Mutations in a minibinder against Idiomarina LpoB

The target is penicillin-binding protein activator LpoB from Idiomarina.

Target sequence: MFRIKGLTSIALVLTISGCAVQNFNSYASPDDIEIDRLLVNSLSSSFNEAAIQEVEFCEAVPKAKFTCITAKNFKKPGINFSESDLMKVVKDENVDHVVLVSLVSTKAKNEAVVIQSGNQSQIINGVTEQKLFQVQLISMLNGEIVYSAEIETQYGETTADFQKRNFYGQIFDEIVEDWKKKNIH

Starting binder sequence: MSEEEKERRGRAARRELLSRLLEAKDDDEVDRIKREGREAYAKTGASQSQFAAFLRFLASFSKRRSQ

The two are predicted to dock like this:
């Protein structure tokens, strides 16, 4: 959102904050957690949505510290990916940790958006989606869930891929910052 | 036996289960290894919550209703 002083209503700027993190709760094992090779898997039923989430997660992690692999590299649209397929990937790629991204719930929410243009303000009623995501980190050394986060978000009505990438990037940046605080590296 | 010892045995049992799963050839073998691992884990006295969560994690990758 920005304000334009002295400029009249010829510039309508919609402030899109539909991907803002609203609430963030997490738990981590008290032990230091070291990652060498991370596999990111999304439970989204949409192959494209899952791929965006997985790629954006790997973009958020510190690439200089560990390797990040997306599950989309091993999954094909319309082909089942089983538990034995997962174990083979873990073995073949020497994966020591898996991130699981899941969407827990979605609600539609009416909301008034205040749009400012110069010295004028407008109220536009829009619909946003409130999404609750869960992100879990599982050790493939001992089968423990060593990190779990629940992220409440607000997601606008746009479905453009670049806006989805920005939305997921914001969520996963919060996760990676939280990992730093909890000695996950 | 102390709670620390039970949890240590539980961690060891989960590591063994995972090691066996990494060598599984198909889903039938995965199912057998999980069943045997459940029995072995029960003998440790460790908390069932971590074991149940691990099994739910594995199942999240499975084909729906084909199990």
């Amino acid at each position: 959102m920005f304000r334009i002083k002295g400029l009249t209503s010829i510039a309508l700027v919609l402030t899109i904050s539909g991907c803002a993190v609203q609430n963030f709760n997490s738990y981590a094992s008290p032990d230091d957690i070291e990652i060498d090779r991370l596999l990111v898997n999304s439970l989204s039923s949409s192959f494209n949505e899952a791929a965006i989430q997985e790629v954006e997660f790997c973009e958020a992690v510190p690439k200089a510290k560990f390797t990040c692999i997306t599950a989309k590299n091993f999954k094909k649209p319309g082909i089942n990916f089983s538990e034995s397929d997962l174990m083979k990937v873990v073995k073949d790629e020497n994966v020591d940790h898996v991130v699981l991204v899941s969407l827990v719930s979605t609600k539609a929410k009416n909301e008034a958006v205040v749009i400012q243009s110069g010295n004028q303000s407008q109220i536009i009623n829009g619909v946003t989606e409130q999404k609750l995501f869960q992100v879990q980190l599982i050790s493939m050394l001992n089968g423990e869930i060593v990190y779990s986060a629940e992220i409440e978000t607000q997601y606008g009505e746009t479905t453009a891929d670049f806006q989805k990438r920005n939305f997921y990037g914001q969520i996963f940046d919060e996760i990676v910052e939280d990992w730093k605080k909890k000695n996950i590296h | 036996m102390s709670e620390e010892e039970k949890e240590r045995r539980g961690r060891a049992a989960r590591r063994e289960l995972l090691s066996r799963l990494l060598e599984a050839k198909d889903d039938d073998e995965v199912d057998r290894i999980k069943r045997e691992g459940r029995e072995a884990y029960a003998k440790t006295g460790a908390s069932q919550s971590q074991f149940a969560a691990f099994l739910r994690f594995l199942a999240s990758f499975s084909k729906r209703r084909s199990q």

All structures and binding changes described here are computed predictions, not laboratory measurements.

Introducing L18M+R64Q into the starting binder greatly improves its predicted grip on the target. Binder Met18, in the first helix, keeps the leucine's contacts with target Met140, Leu141 and Asn142 and also reaches Met87, plausibly because its side chain is longer and more flexible. In the binder's tail, Arg64 has no stable contact, whereas Gln64 grazes target Ser45 and Gly78 through Asn80. Neither mutation can be credited alone. Both are carried forward, and this mutant becomes the reference, the best design so far.

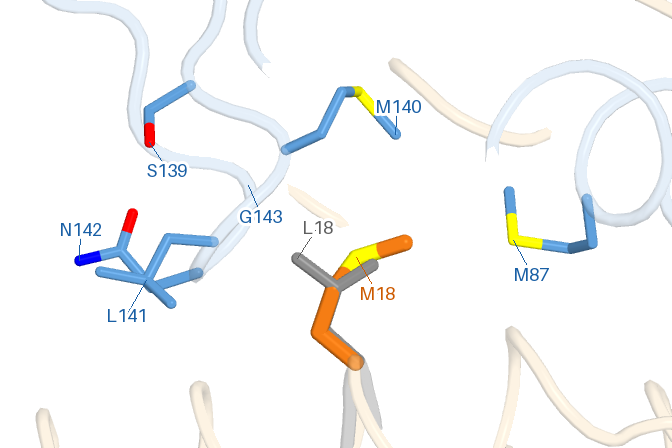
L18M beside target Met87 and Ser139 through Gly143, with the old side chain gray, the new one orange and target residues blue. Only one of the repeated predictions is pictured each time, with dashes for its possible hydrogen bonds; the discussion ignores those that don't recur across predictions.

The reference is altered by F57Y+R65F, and its modelled grip is thereby greatly loosened. Binder Phe57, in the third helix, packs against target Val98, Leu100, Ile138 and Met140; Tyr57 holds no lasting contact, perhaps because a hydroxyl suits this nonpolar patch poorly. Tail residue Arg65 hydrogen-bonds to target Asn41 and the Ser42 backbone, forms a salt bridge with Glu54, and lies against Ser45, Phe47, Ala50 and Lys75. Phe65 only brushes Ser44. Either loss could be responsible, and both mutations are dropped.

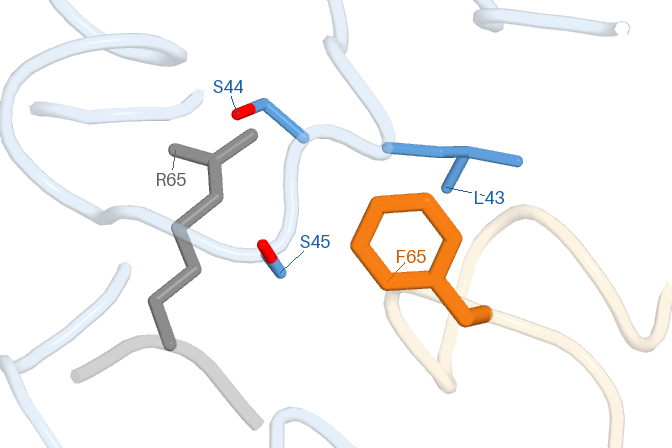
R65F near target Leu43, Ser44 and Ser45, with the old binder laid onto the new pose.

For L21R, the predicted change in binding is a large decrease. Binder Leu21, in the first helix, rests on target Met87, while the arginine mutant has no reliable pose. A charged group is probably a poor partner for that nonpolar side chain. Leu21 is kept.

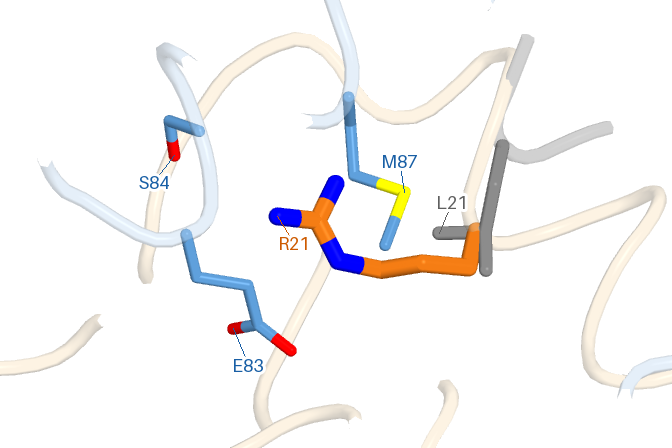
L21R near target Glu83, Ser84 and Met87.

If the reference is edited by R65K, it is expected to bind less strongly. Lysine retains the charge but exchanges the arginine's whole network for packing on target Asn80. Binder Ser66 also loses its backbone hydrogen bonds to target Ser45 and Phe47, and binder Gln67 leaves Pro77. Charge alone thus seems insufficient, with arginine's reach and multiple hydrogen-bond donors likely securing the tail. Arg65 stays.

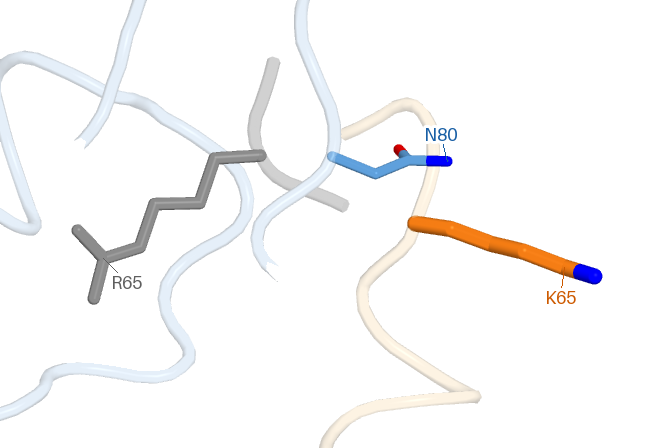
R65K near target Asn80, with the old binder laid onto the new pose.

In the K63S mutant, the binder's computed hold is weaker. Tail residue Lys63 only skims target Lys75, and Ser63 makes no persistent contact. Binder Arg65 loses its hydrogen bond to target Asn41 and Gln67 its contact with Pro77, suggesting an indirect effect on how the tail lies. The mutation is not retained.

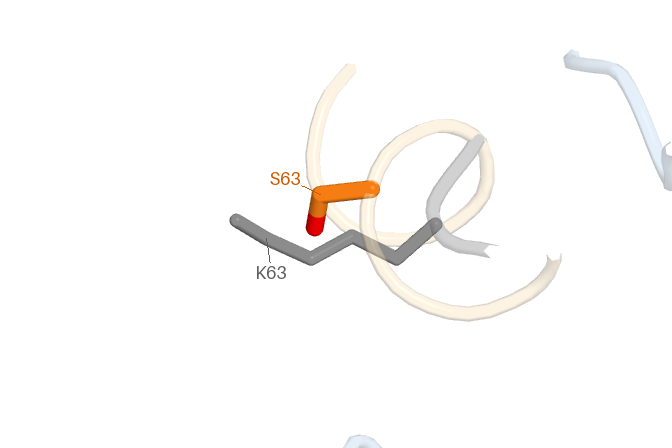
K63S, with no target residue close enough to be drawn.

Taken as a pair, M18E+Q64R is predicted to bind far less tightly than the reference. No dependable pose emerges, so new contacts cannot be described. Because Arg64 merely restores the starting residue, suspicion falls on binder Glu18, which would put a charge where methionine meets target Met87, Met140 and Leu141. The reference stands.

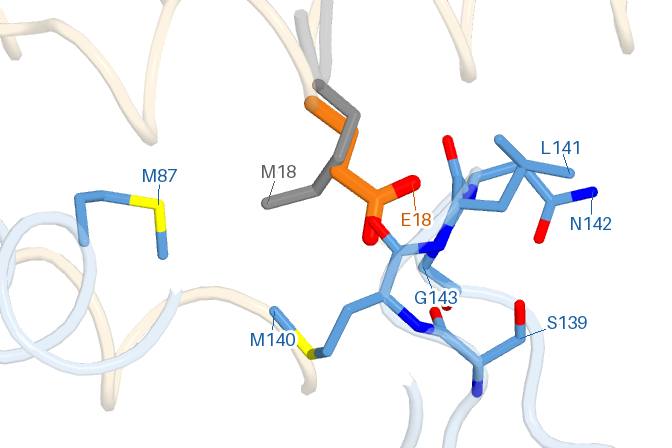
M18E near target Met87 and Ser139 through Gly143, with the mutant laid onto the earlier design's pose.

Grafting D27G+R65A onto the reference sharply loosens its predicted grip. Binder Asp27, in the second helix, hydrogen-bonds to target Ser82 and to both the side chain and backbone of Ser84; glycine has only a glancing contact with Ser84. Ala65 trades the arginine's network for packing on target Asn80, and the following tail residues detach as with Lys65. The two effects cannot be separated, and neither mutation is kept.

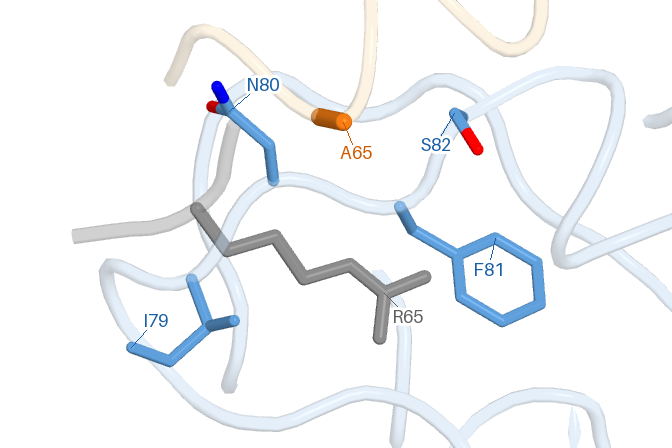
R65A near target Ile79 through Ser82, with the old binder laid onto the new pose.

The binder is altered by R14W, which leaves its modelled grip much looser. In the reference, first-helix Arg14 lightly touches target Asn142 and Glu144. Trp14 packs against Asn142 and Gly143, and binder Leu22 gains contacts with target Met87 and Lys91, but binder Arg15 and Met18 both lose Leu141. The bulky ring may disturb the seating of the helix, and it removes a positive charge near Glu144. Arg14 remains.

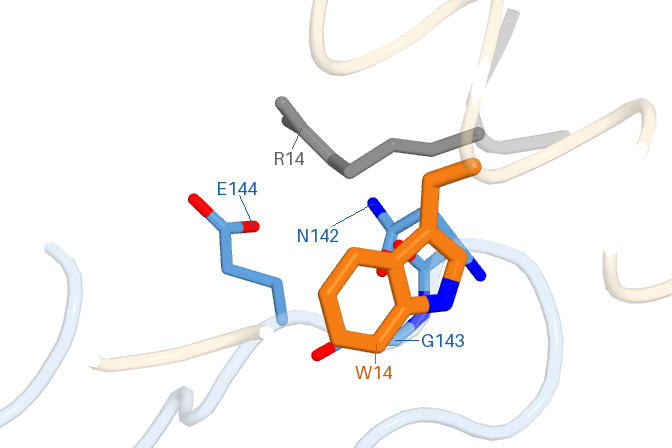
R14W beside target Asn142, Gly143 and Glu144.

The computed effect of D27T+S66L on binding is a large decrease. Binder Thr27 only grazes target Ser82 and Ser84, losing the aspartate's hydrogen bonds, and nearby binder Val30 comes off target Glu83. Leu66 preserves the serine's backbone bonds to target Ser45 and Phe47. This points to the missing carboxylate at position 27, although that mutation is not tested alone. Both are discarded.

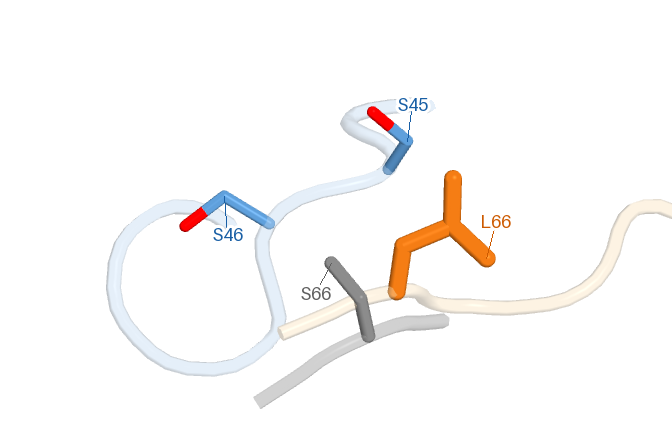
S66L beside target Ser45 and Ser46.

If the reference carries Q50M, it is expected to bind much less strongly. Third-helix Gln50 makes marginal contact with target Glu144, and Met50 has no consistent partner. Farther away, binder Arg65 loses target Asn41, Ser45 and Phe47. The small local change does not readily explain so large an effect. Gln50 is kept.

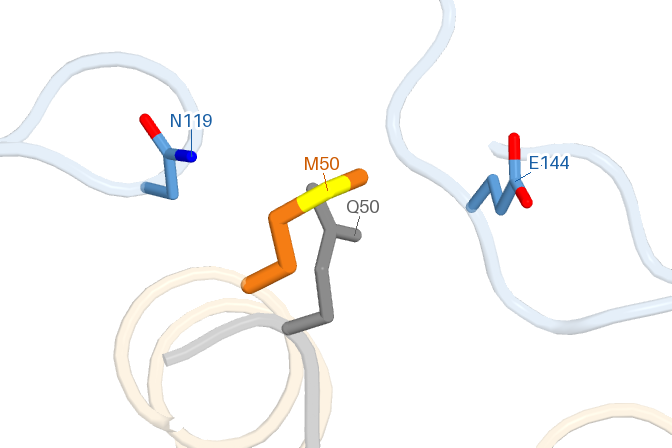
Q50M near target Asn119 and Glu144.

In the F57L mutant, the predicted hold on the target is weaker. Binder Leu57 keeps target Leu100 and Ile138 and adds Ile145, but gives up Val98 and Met140, while the tail sheds some contacts. Leucine is suitably nonpolar but apparently spans this patch less well than a phenyl ring. Phe57 stays.

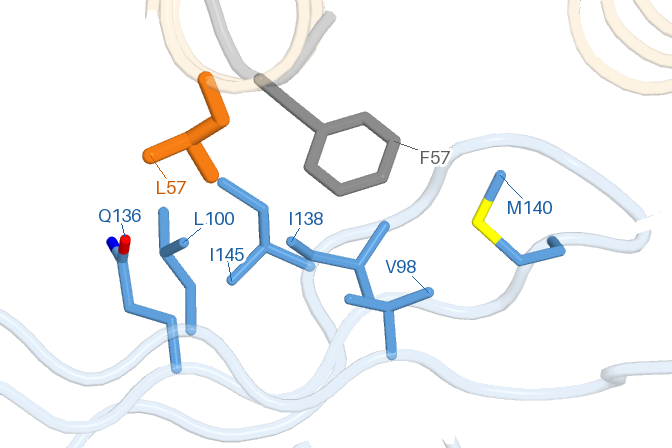
F57L among target Val98, Leu100, Ile138, Met140 and Ile145.

Taken alone, K34E is modelled as binding far less tightly than the reference. Second-helix Lys34 forms a salt bridge with target Glu83, whereas Glu34 brings like charges together. The pose shifts, probably through repulsion: binder Phe57 leaves target Val98 and Leu100, and binder Phe61 loses Asn41 and gains Met87. The mutation is set aside.

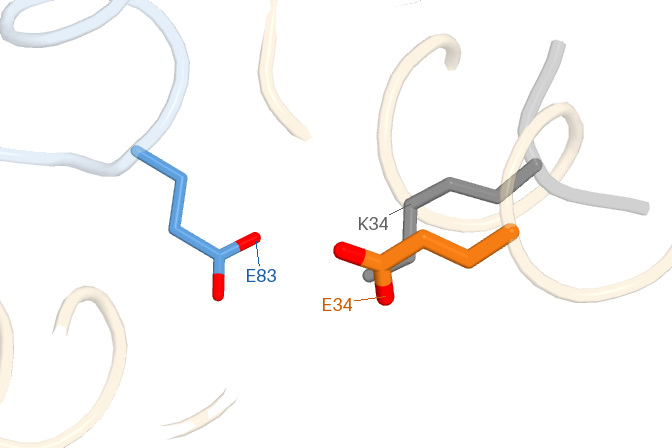
K34E beside target Glu83.

Placing R65L in the reference greatly loosens its computed grip. Binder Leu65 only brushes target Lys75, with none of the arginine's polar bonds, and binder Ser66 and Gln67 again detach. A nonpolar side chain appears unable to anchor the tail here, so Arg65 is retained.

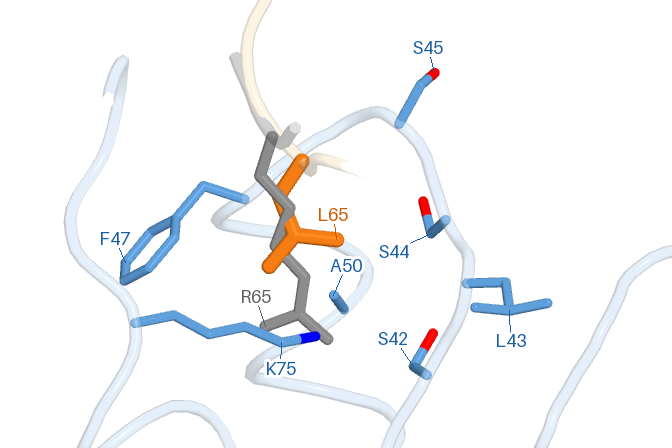
R65L near target Ser42 through Ser45, Phe47, Ala50 and Lys75.

The binder is altered by L21V, and its predicted grip becomes far looser. As with arginine at this position, no trustworthy pose is found. Valine is nonpolar, but may be too short to reach target Met87, and its branching is less favorable in a helix. Leu21 remains.

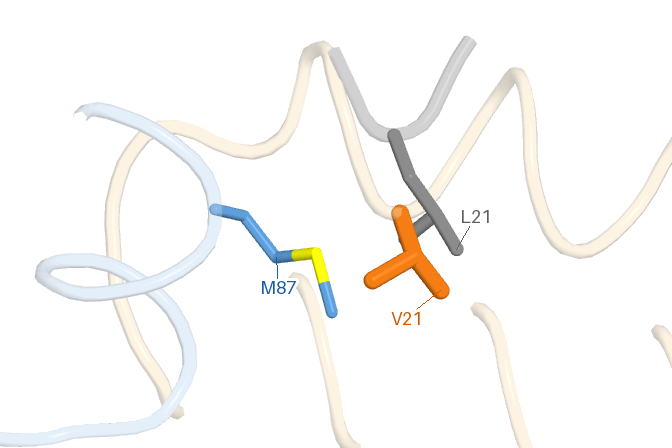
L21V near target Met87.

For F61W+K63L, the expected change in binding is a decrease. Third-helix Phe61 sits against target Asn41, Leu86, Val98 and Leu100. The larger Trp61 keeps the first two but exchanges the others for Leu39, Ala71, Lys75 and Phe81. Binder Leu63 loses the lysine's light touch on Lys75, and binder Arg65 loses Ser45 and a backbone bond to Gly78. Since K63S also fares worse, tryptophan need not be the cause. Neither mutation is adopted.

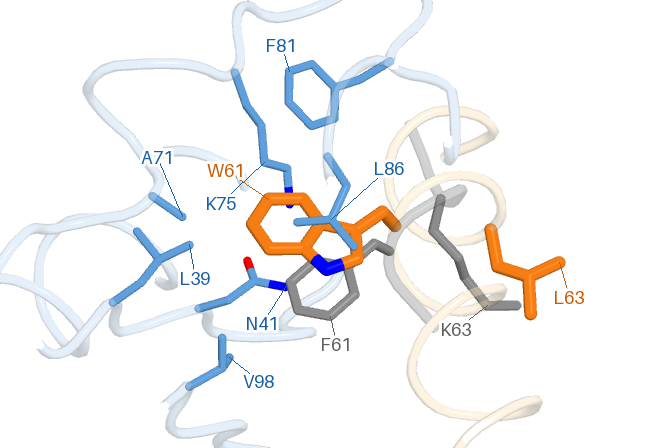
F61W+K63L, with target Leu39, Asn41, Ala71, Lys75, Phe81, Leu86 and Val98.

If the reference is edited by L17F, it is predicted to bind more strongly. Neither leucine nor phenylalanine at this first-helix position contacts the target steadily. Binder Phe54 gains packing on target Met140, while binder Arg15 loses Leu141. The ring may adjust packing within the binder, though the contacts do not establish this. The mutation is carried forward into a new reference.

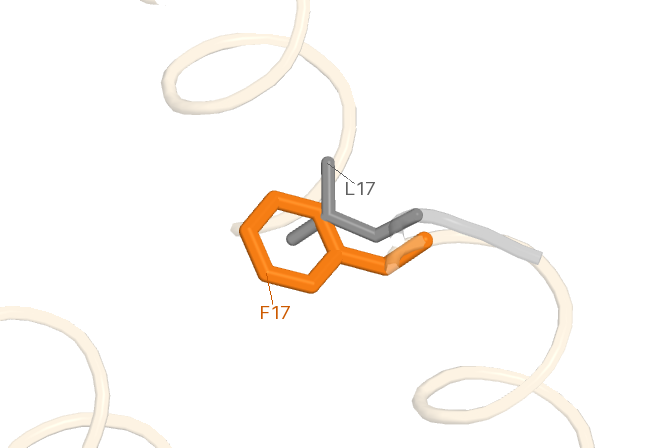
L17F, with no target residue close enough to be drawn.

In the M18F+S66R mutant, the modelled hold is weaker than in the new reference. Binder Phe18 covers the same target residues as methionine, Met140 through Gly143. Where binder Ser66 now only skims target Ser45, Arg66 hydrogen-bonds to it and makes backbone bonds with Ser45 and Phe47. Binder Arg14 gains a salt bridge to target Glu144, but Phe54 loses Met140. That lost packing may outweigh the added polar bonds, though neither mutation is isolated. Both are dropped.

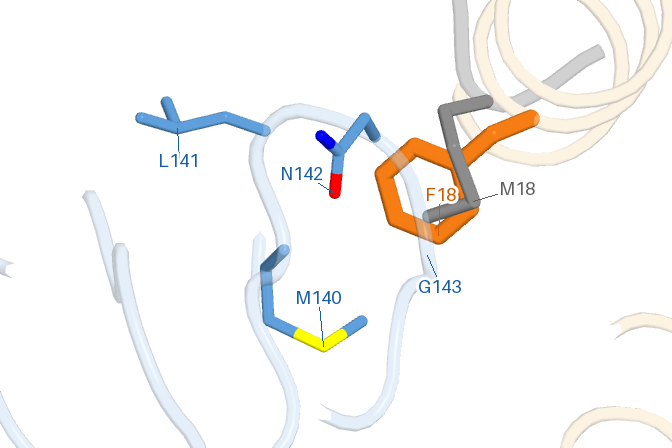
M18F beside target Met140 through Gly143.

The best design overall carries L17F+L18M+R64Q. It has a confidently modelled interface and is predicted to bind far better than the starting binder.

Final binder sequence: MSEEEKERRGRAARREFMSRLLEAKDDDEVDRIKREGREAYAKTGASQSQFAAFLRFLASFSKQRSQ

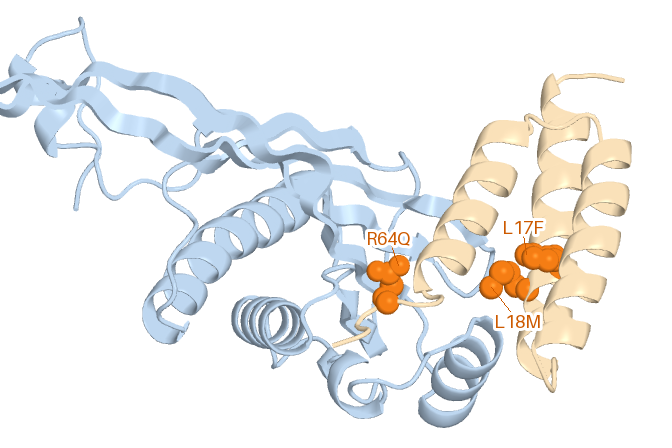
The final complex, with the target pale blue, the binder pale orange and side chains that differ from the start shown as orange spheres.

Against this target, the predictions favor a nonpolar center with closely matched side chains. Binder Phe57 covers target Leu86, Val98, Leu100, Ile138 and Met140, flanked by binder Phe54 and Phe61. Binder Leu21 meets target Met87, and Met18 lies along Met140 through Gly143. Phenylalanine at 17 helps, apparently indirectly. Around this center, the predictions favor specific polar partners: binder Asp27 for target Ser82 and Ser84, Lys34 for Glu83, and Arg65 for Asn41, Ser42 and Glu54, a role that lysine does not reproduce.

They disfavor charge at binder positions 18 and 21, smaller side chains at 21 and 57, an acid at 34, tryptophan at 14 and every tested replacement of Arg65. Lightly engaged residues such as binder Gln50 and Lys63 are also best kept, and additional contacts do not by themselves mean stronger predicted binding.